Antibody side chains against a DUF3263 surface

The site on this DUF3263 domain-containing protein from Nocardiaceae mixed acidic side chains with an arginine, aromatic rings and a proline. An antibody Fv had to cover the nonpolar parts without leaving nearby charges unpartnered. All structures and binding effects here were computed, and would need confirming by experiment.

Target: MLEFAVRWCPYGGGEPGDILVEFGLTDQDYFTRLSTLLTTRSLATGLDEATLAALRATCQHRLASAYAPR

Starting Fv: VH: QVQLPESGPRLVKPSETLSLTCSVSGESINSGYYWWTWIRQHPGKGLEWIGNISTKGITNYSPSLKTRLTISIDTSKNQFYLRLNSATAADTAVYYCARDRYSKRGGRLHPVGMDVWGQGTTVTVSS VL: DIVMTQSPLSLPVTPGEPASISCRSSQSLLRSNGKNYLDWYLQKPGQSPQLLIYLASNRASGVPDRFSGSGSGTYFTLKISRVEAEDVGVYYCMQSIQLYYTFGQGTKVEIK

The predicted pose of the binder on its target:
Amino acid sequence: MLEFAVRWCPYGGGEPGDILVEFGLTDQDYFTRLSTLLTTRSLATGLDEATLAALRATCQHRLASAYAPR
Amino acid sequence: QVQLPESGPRLVKPSETLSLTCSVSGESINSGYYWWTWIRQHPGKGLEWIGNISTKGITNYSPSLKTRLTISIDTSKNQFYLRLNSATAADTAVYYCARDRYSKRGGRLHPVGMDVWGQGTTVTVSS
Amino acid sequence: DIVMTQSPLSLPVTPGEPASISCRSSQSLLRSNGKNYLDWYLQKPGQSPQLLIYLASNRASGVPDRFSGSGSGTYFTLKISRVEAEDVGVYYCMQSIQLYYTFGQGTKVEIK
């Protein structure tokens, strides 16, 4: 999960199709789990603060977009 | 044509910082799904992956070099950079930059590999 | 670190004959998406490396169909059905399953 998140963070955080095939999760479920991991275990990730901040911002954006009408 | 010329000093003294620039020409550094990559090759030896960077400044480093290594990017100059602190003779190599590309197709991102490489620049660490 | 081990390290060939290079990884390169994160590169004499094969079996753009890749998990093979003189150089496998990549030692292919 974390390696995938870092790889795709610069490019929107991962395509819904890739998330489904890789993890068997919806976007909402994936980003909810990732957000929880980044909040509760941030030091155990071994990631620097800039990367953690970018990942958290991506989670916020993707979760907000899941509820936005289009 | 996309090209990735490497530049920087060819001779570096021991303990000094090895600094290189990769200039991206023929496209914007930000135009696709890329990880901008540094690789080196010691004299008579194989390829060694050093690290990469995204246009958002996220980096990944080889664990063996991580403590001395900084990769940075300047999207306004269409360039990314390598800095390796505390150089030793073991850092003597040809240094390459490369584009690690992903292709979007059918709502998914597919790895393509490092499809564009620079010509390489030789750096010698010697007193 | 994932260790990539190539065999043979030196491969003398006769033009027109087949050639085969193997690559073994210390860990599986197969992800849950069904893809093997293994690439092949060729470095011709005096040149930069060039991509030949990505995701174990896909030929890069412009790569002749005499090159083919196969394998899964921890064991992979690059085959040249009929070696040409232009195919000389050093062939490298590389894993891309991790965020930091590792190359094999290289296989030097040269004319007998």

Residues were numbered sequentially along each chain, not by an antibody convention. Each step modified the best design so far, the incumbent.

Step 1. Tyrosine in place of heavy-chain Gly32, with arginine in place of light-chain Asn33, sharply decreased predicted affinity. Gly32 had grazed target Tyr11, and Asn33 had hydrogen-bonded to target Glu22. Either larger side chain may have crowded the interface, but the variant gave no reliable complex to inspect.

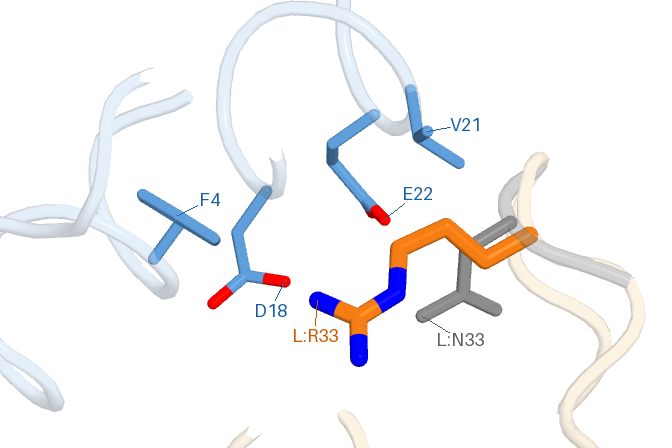
Arginine in place of light-chain Asn33 near target Val21 and Glu22, with the old side chain gray, the new one orange and target residues blue. These views use one predicted model apiece and draw its polar contacts as dashes; some don't hold up in repeat predictions, and the text doesn't count them.

Step 2. Phenylalanine in place of heavy-chain Tyr102 was expected to leave binding about the same. The ring still lay against target Arg7 and Trp8, but the hydrogen bond to Arg7 went with the hydroxyl. Elsewhere, light-chain Arg31 gained a salt bridge to target Glu3. The hydroxyl seemed dispensable, though the starting design remained the incumbent.

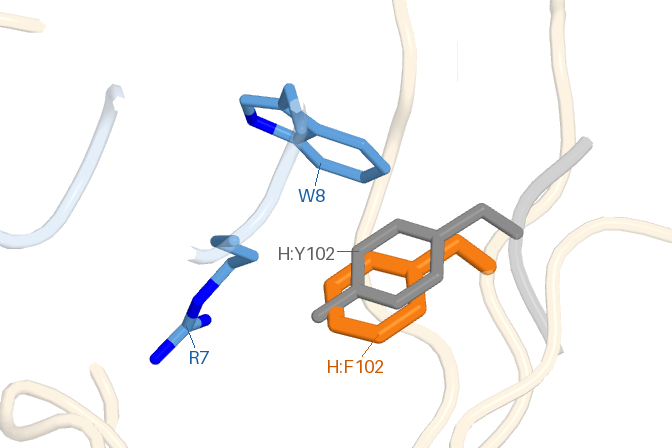
Phenylalanine in place of heavy-chain Tyr102, beside target Arg7 and Trp8.

Step 3. The variant with isoleucine in place of heavy-chain Arg108 and lysine in place of heavy-chain Leu109 was predicted to perform far worse than the incumbent. In CDR-H3, Arg108 had formed a salt bridge with target Asp18, while Leu109 had packed against target Trp8 and Glu15. No credible pose emerged, perhaps because the charged and nonpolar positions had traded character.

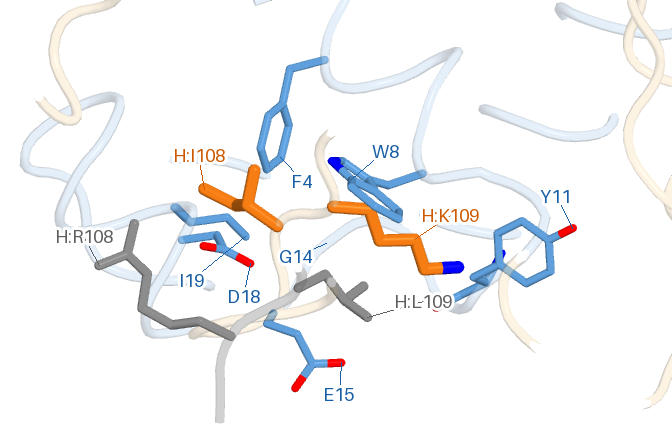
Isoleucine and lysine in place of heavy-chain Arg108 and Leu109, overlaid on the earlier pose near target Trp8, Glu15 and Asp18.

Step 4. Isoleucine in place of heavy-chain Leu109 put predicted binding up on the incumbent. Both isomers touched target Trp8 and Glu15 and made a backbone hydrogen bond to target Asp18, so the contacts did not explain the gain. The change was carried forward.

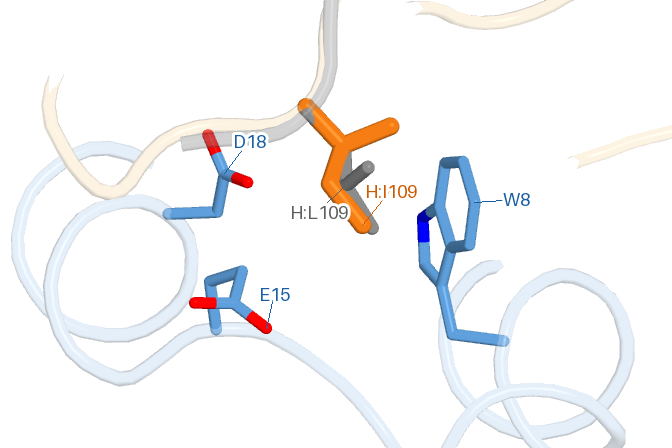
Isoleucine in place of heavy-chain Leu109, with target Trp8, Glu15 and Asp18.

Step 5. Leucine in place of heavy-chain Trp35, with alanine in place of light-chain Ser96, greatly lowered computed affinity and left the docking uncertain. Trp35 had covered target Arg7 and Pro10 and hydrogen-bonded to the Arg7 backbone, which a leucine side chain cannot do. Ser96 had bonded to Arg7 through its own backbone, which alanine retains. That made the lost indole the likelier cause, though neither change was tested alone.

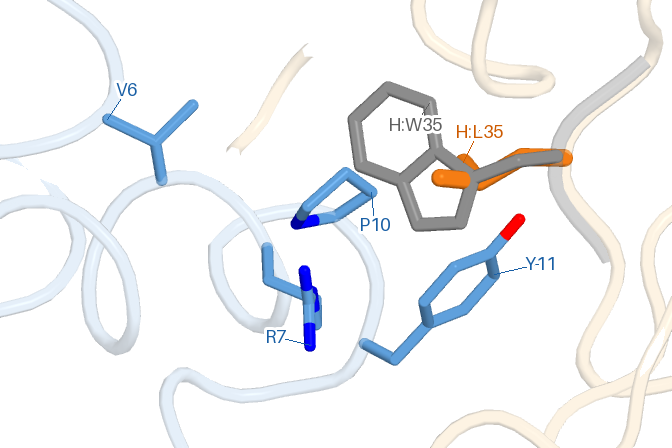
Leucine in place of heavy-chain Trp35, overlaid on the earlier pose near target Arg7 and Pro10.

Step 6. Introducing arginine in place of heavy-chain Tyr102 and valine in place of light-chain Leu99 was expected to make binding much weaker. Tyr102 had rested on target Arg7 and Trp8, and Leu99 on target Glu3, Val6 and Arg7. No dependable complex was found. A positive charge beside Arg7 and a shorter nonpolar side chain were both plausible liabilities.

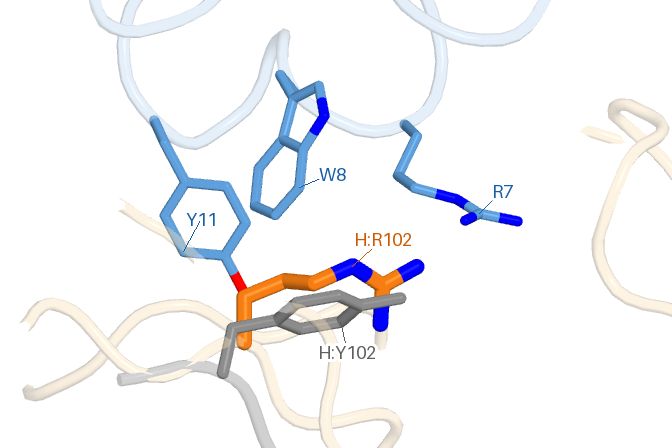
Arginine in place of heavy-chain Tyr102, near target Arg7, Trp8 and Tyr11.

Step 7. With valine in place of heavy-chain Trp35 and histidine in place of heavy-chain Arg108, the variant was predicted to perform on par with the incumbent. It docked differently, however. Val35 met target Leu20 and Gly24 instead of Arg7 and Pro10, while His108, away from target Asp18, hydrogen-bonded to Asp27 and touched Ser65 and Ala66. The tie thus said little about tolerance at the original site, and the incumbent stayed.

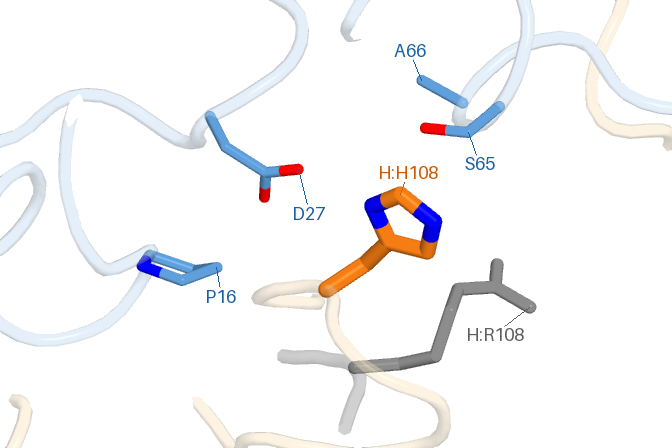
Histidine in place of heavy-chain Arg108, with the old binder overlaid on the new pose near target Asp27, Ser65 and Ala66.

Step 8. Histidine in place of heavy-chain Asn60 and glutamine in place of heavy-chain Tyr102 sent modelled binding far down. Asn60 had only brushed target Val6, whereas Tyr102 had set a flat ring against target Arg7 and Trp8. Losing that ring may have mattered more, but no trustworthy pose was available to check.

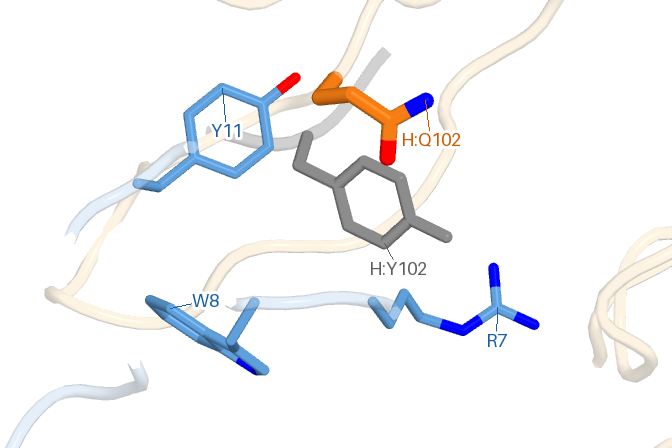
Glutamine in place of heavy-chain Tyr102, near target Arg7 and Trp8.

Step 9. Glutamine in place of both heavy-chain Tyr34 and heavy-chain Tyr102 decreased predicted affinity steeply, again without a settled pose. Tyr34 had bonded to target Tyr11 through its backbone, an interaction glutamine could in principle keep. Every variant lacking an aromatic ring at heavy-chain 102 had fared badly, suggesting that the ring mattered, although each carried a second change.

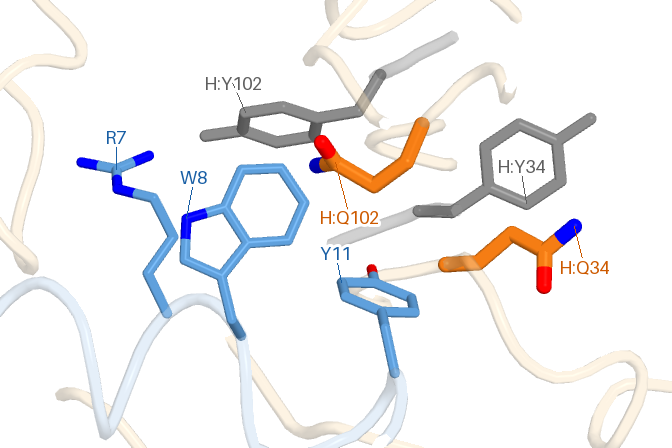
Glutamine in place of heavy-chain Tyr34 and Tyr102, with target Arg7, Trp8 and Tyr11.

Step 10. Glutamate in place of heavy-chain Val112, with leucine in place of light-chain Asn33, was expected to weaken binding greatly. Val112 had made no lasting target contact, so any effect there may have come through the shape or charge of CDR-H3. Leucine could not replace the hydrogen bond from Asn33 to target Glu22. The complex was too uncertain to separate these explanations.

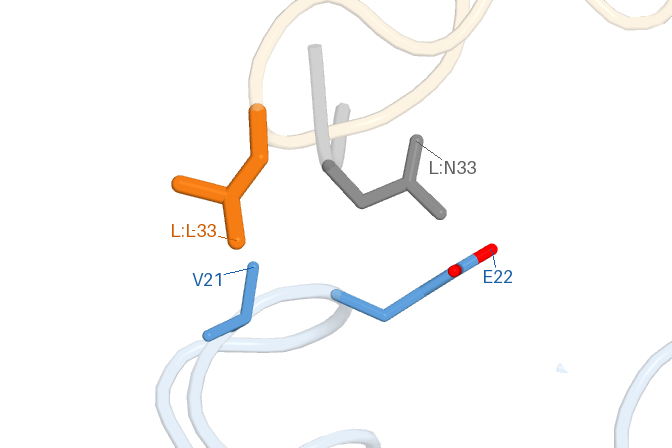
Leucine in place of light-chain Asn33, overlaid on the earlier pose near target Val21 and Glu22.

Step 11. The variant with lysine in place of heavy-chain Arg108 performed far worse than the incumbent in the prediction, and found no convincing pose. Arg108 had lain along target Gly17, Asp18 and Val21, pairing with the Asp18 carboxylate. Since lysine kept the charge, this pose probably depended on arginine's reach or its flat guanidinium group, which can donate several hydrogen bonds.

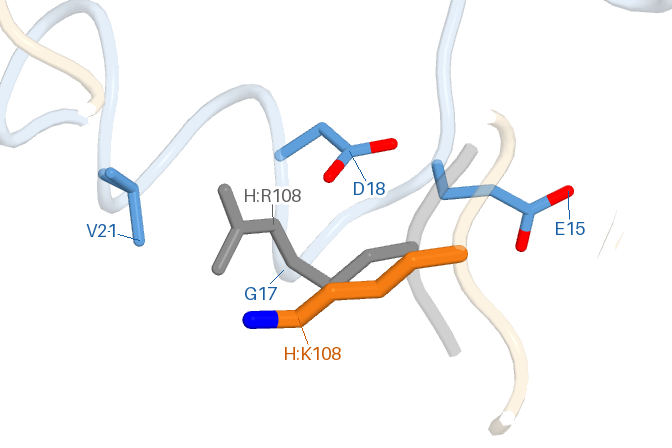
Lysine in place of heavy-chain Arg108, near target Gly17, Asp18 and Val21.

Step 12. Valine in place of both heavy-chain Tyr33 and heavy-chain Asn60 moved predicted binding up. Val33 kept the contact with target Tyr11 and added target Trp8, while Val60, like the asparagine, only skimmed target Val6. Heavy-chain Ser54 also reached Tyr11, and heavy-chain Lys66 gained a hydrogen bond to the backbone of target Gly46. A smaller residue at 33 may have allowed a closer approach, but the credit belonged to the pair, and both joined the incumbent.

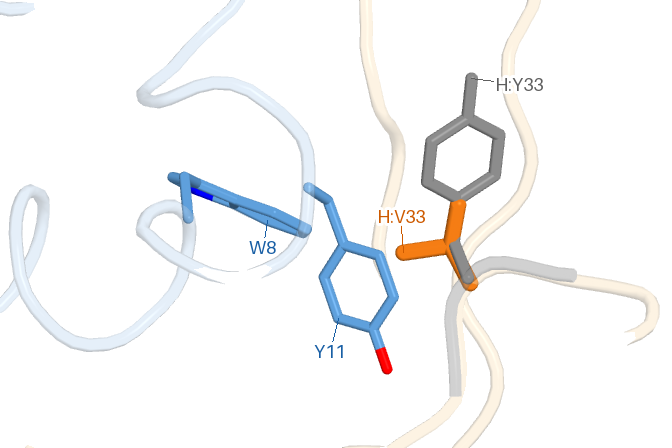
Valine in place of heavy-chain Tyr33, beside target Trp8 and Tyr11.

Step 13. Phenylalanine in place of light-chain Leu99 caused a large drop in computed affinity. The ring still touched target Glu3 and Val6 but lost leucine's contact with target Arg7. This stretch of helix apparently suited leucine's branched shape better than a broad, rigid ring.

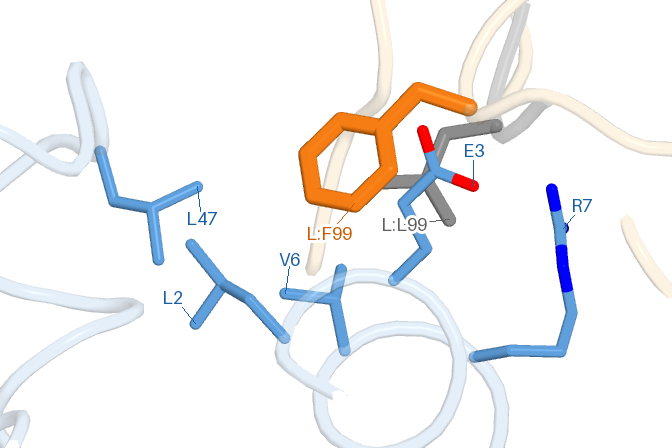
Phenylalanine in place of light-chain Leu99, with target Glu3, Val6 and Arg7.

Step 14. Serine in place of heavy-chain Gly107, with leucine in place of heavy-chain Ile109, was expected to make binding far weaker, and no reliable complex resulted. Gly107 had sat lightly against target Glu15, Gly17 and Asp18. Leucine had already occupied position 109 in the starting complex, so suspicion fell on the serine, which may have restricted the loop's backbone or crowded the target.

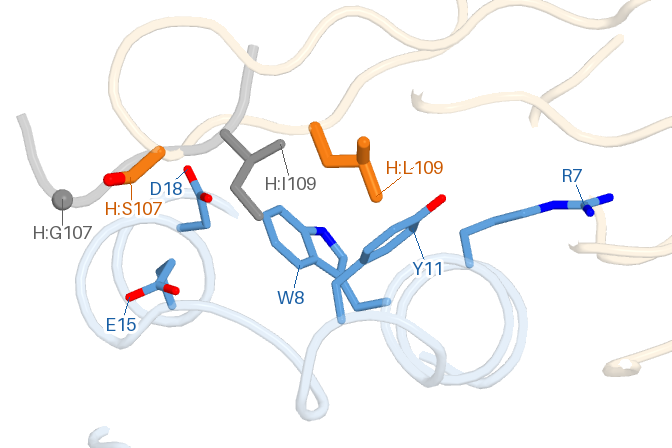
Serine and leucine in place of heavy-chain Gly107 and Ile109, near target Trp8, Glu15 and Asp18.

Step 15. With leucine in place of heavy-chain Ile109 and lysine in place of light-chain Asn33, the variant was predicted to outperform the incumbent, and replaced it. The pose shifted. Leu109 kept target Trp8 but exchanged Glu15 and Asp18 for Arg7 and Tyr11. Lys33 packed against target Glu22 and hydrogen-bonded to the backbone of target Val21, perhaps helped by a slimmer tip than the arginine of step 1. Heavy-chain Asn52 gained a hydrogen bond to target Arg7, while heavy-chain Tyr34 and Trp35 lost theirs to the target and heavy-chain Val33 left Trp8. The gain could not be assigned to either change alone.

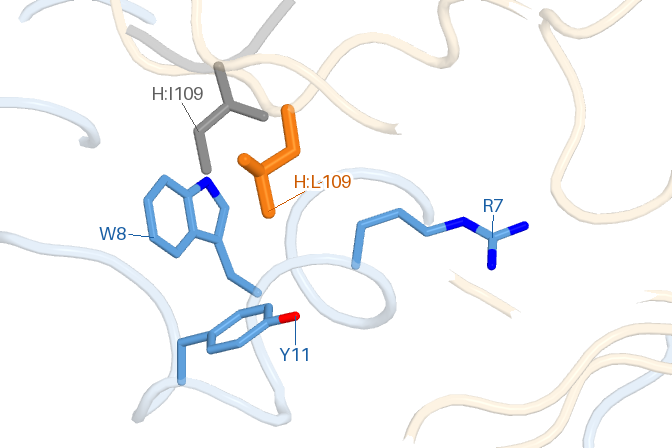
Leucine in place of heavy-chain Ile109, with the old binder overlaid on the new pose near target Arg7, Trp8 and Tyr11.

The step 15 design was the best overall, with predicted binding far above the start and a moderately confident interface. It differed from the start by heavy-chain Val33 and Val60 and light-chain Lys33.

Final Fv: VH: QVQLPESGPRLVKPSETLSLTCSVSGESINSGVYWWTWIRQHPGKGLEWIGNISTKGITVYSPSLKTRLTISIDTSKNQFYLRLNSATAADTAVYYCARDRYSKRGGRLHPVGMDVWGQGTTVTVSS VL: DIVMTQSPLSLPVTPGEPASISCRSSQSLLRSKGKNYLDWYLQKPGQSPQLLIYLASNRASGVPDRFSGSGSGTYFTLKISRVEAEDVGVYYCMQSIQLYYTFGQGTKVEIK

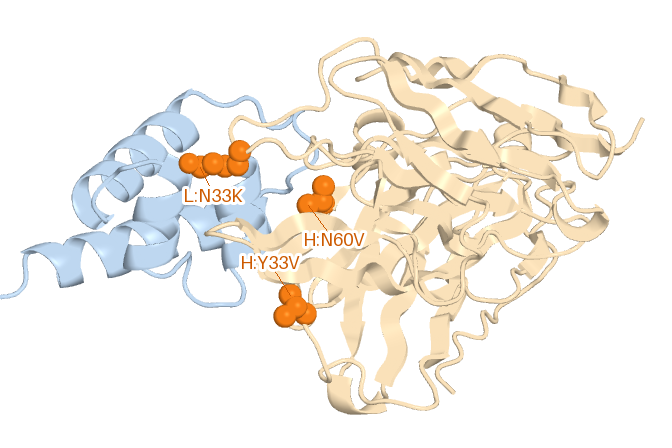
The final complex, with the target pale blue, the binder pale orange and side chains that differ from the start as orange spheres.

The predictions favored a binder that surrounded target Arg7 and covered neighboring Trp8, Pro10 and Tyr11. That meant tryptophan at heavy-chain 35, an aromatic ring at heavy-chain 102, leucine or isoleucine at heavy-chain 109 depending on context, and leucine at light-chain 99. Heavy-chain Asn52 and Tyr102 and light-chain Tyr101 supplied hydrogen bonds to Arg7, and valines at heavy-chain 33 and 60 were favored as a pair.

The acidic residues drew basic partners in the final model: heavy-chain Arg108 for target Glu22, heavy-chain Lys104 for Asp18 and light-chain Arg31 for Glu3, with light-chain Lys33 alongside Glu22. The clearest changes to avoid were lysine at heavy-chain 108 and phenylalanine at light-chain 99, each tested alone. On weaker evidence from paired changes, the predictions also disfavored losing heavy-chain Gly107 or the ring at heavy-chain 102, and placing arginine or leucine at light-chain 33.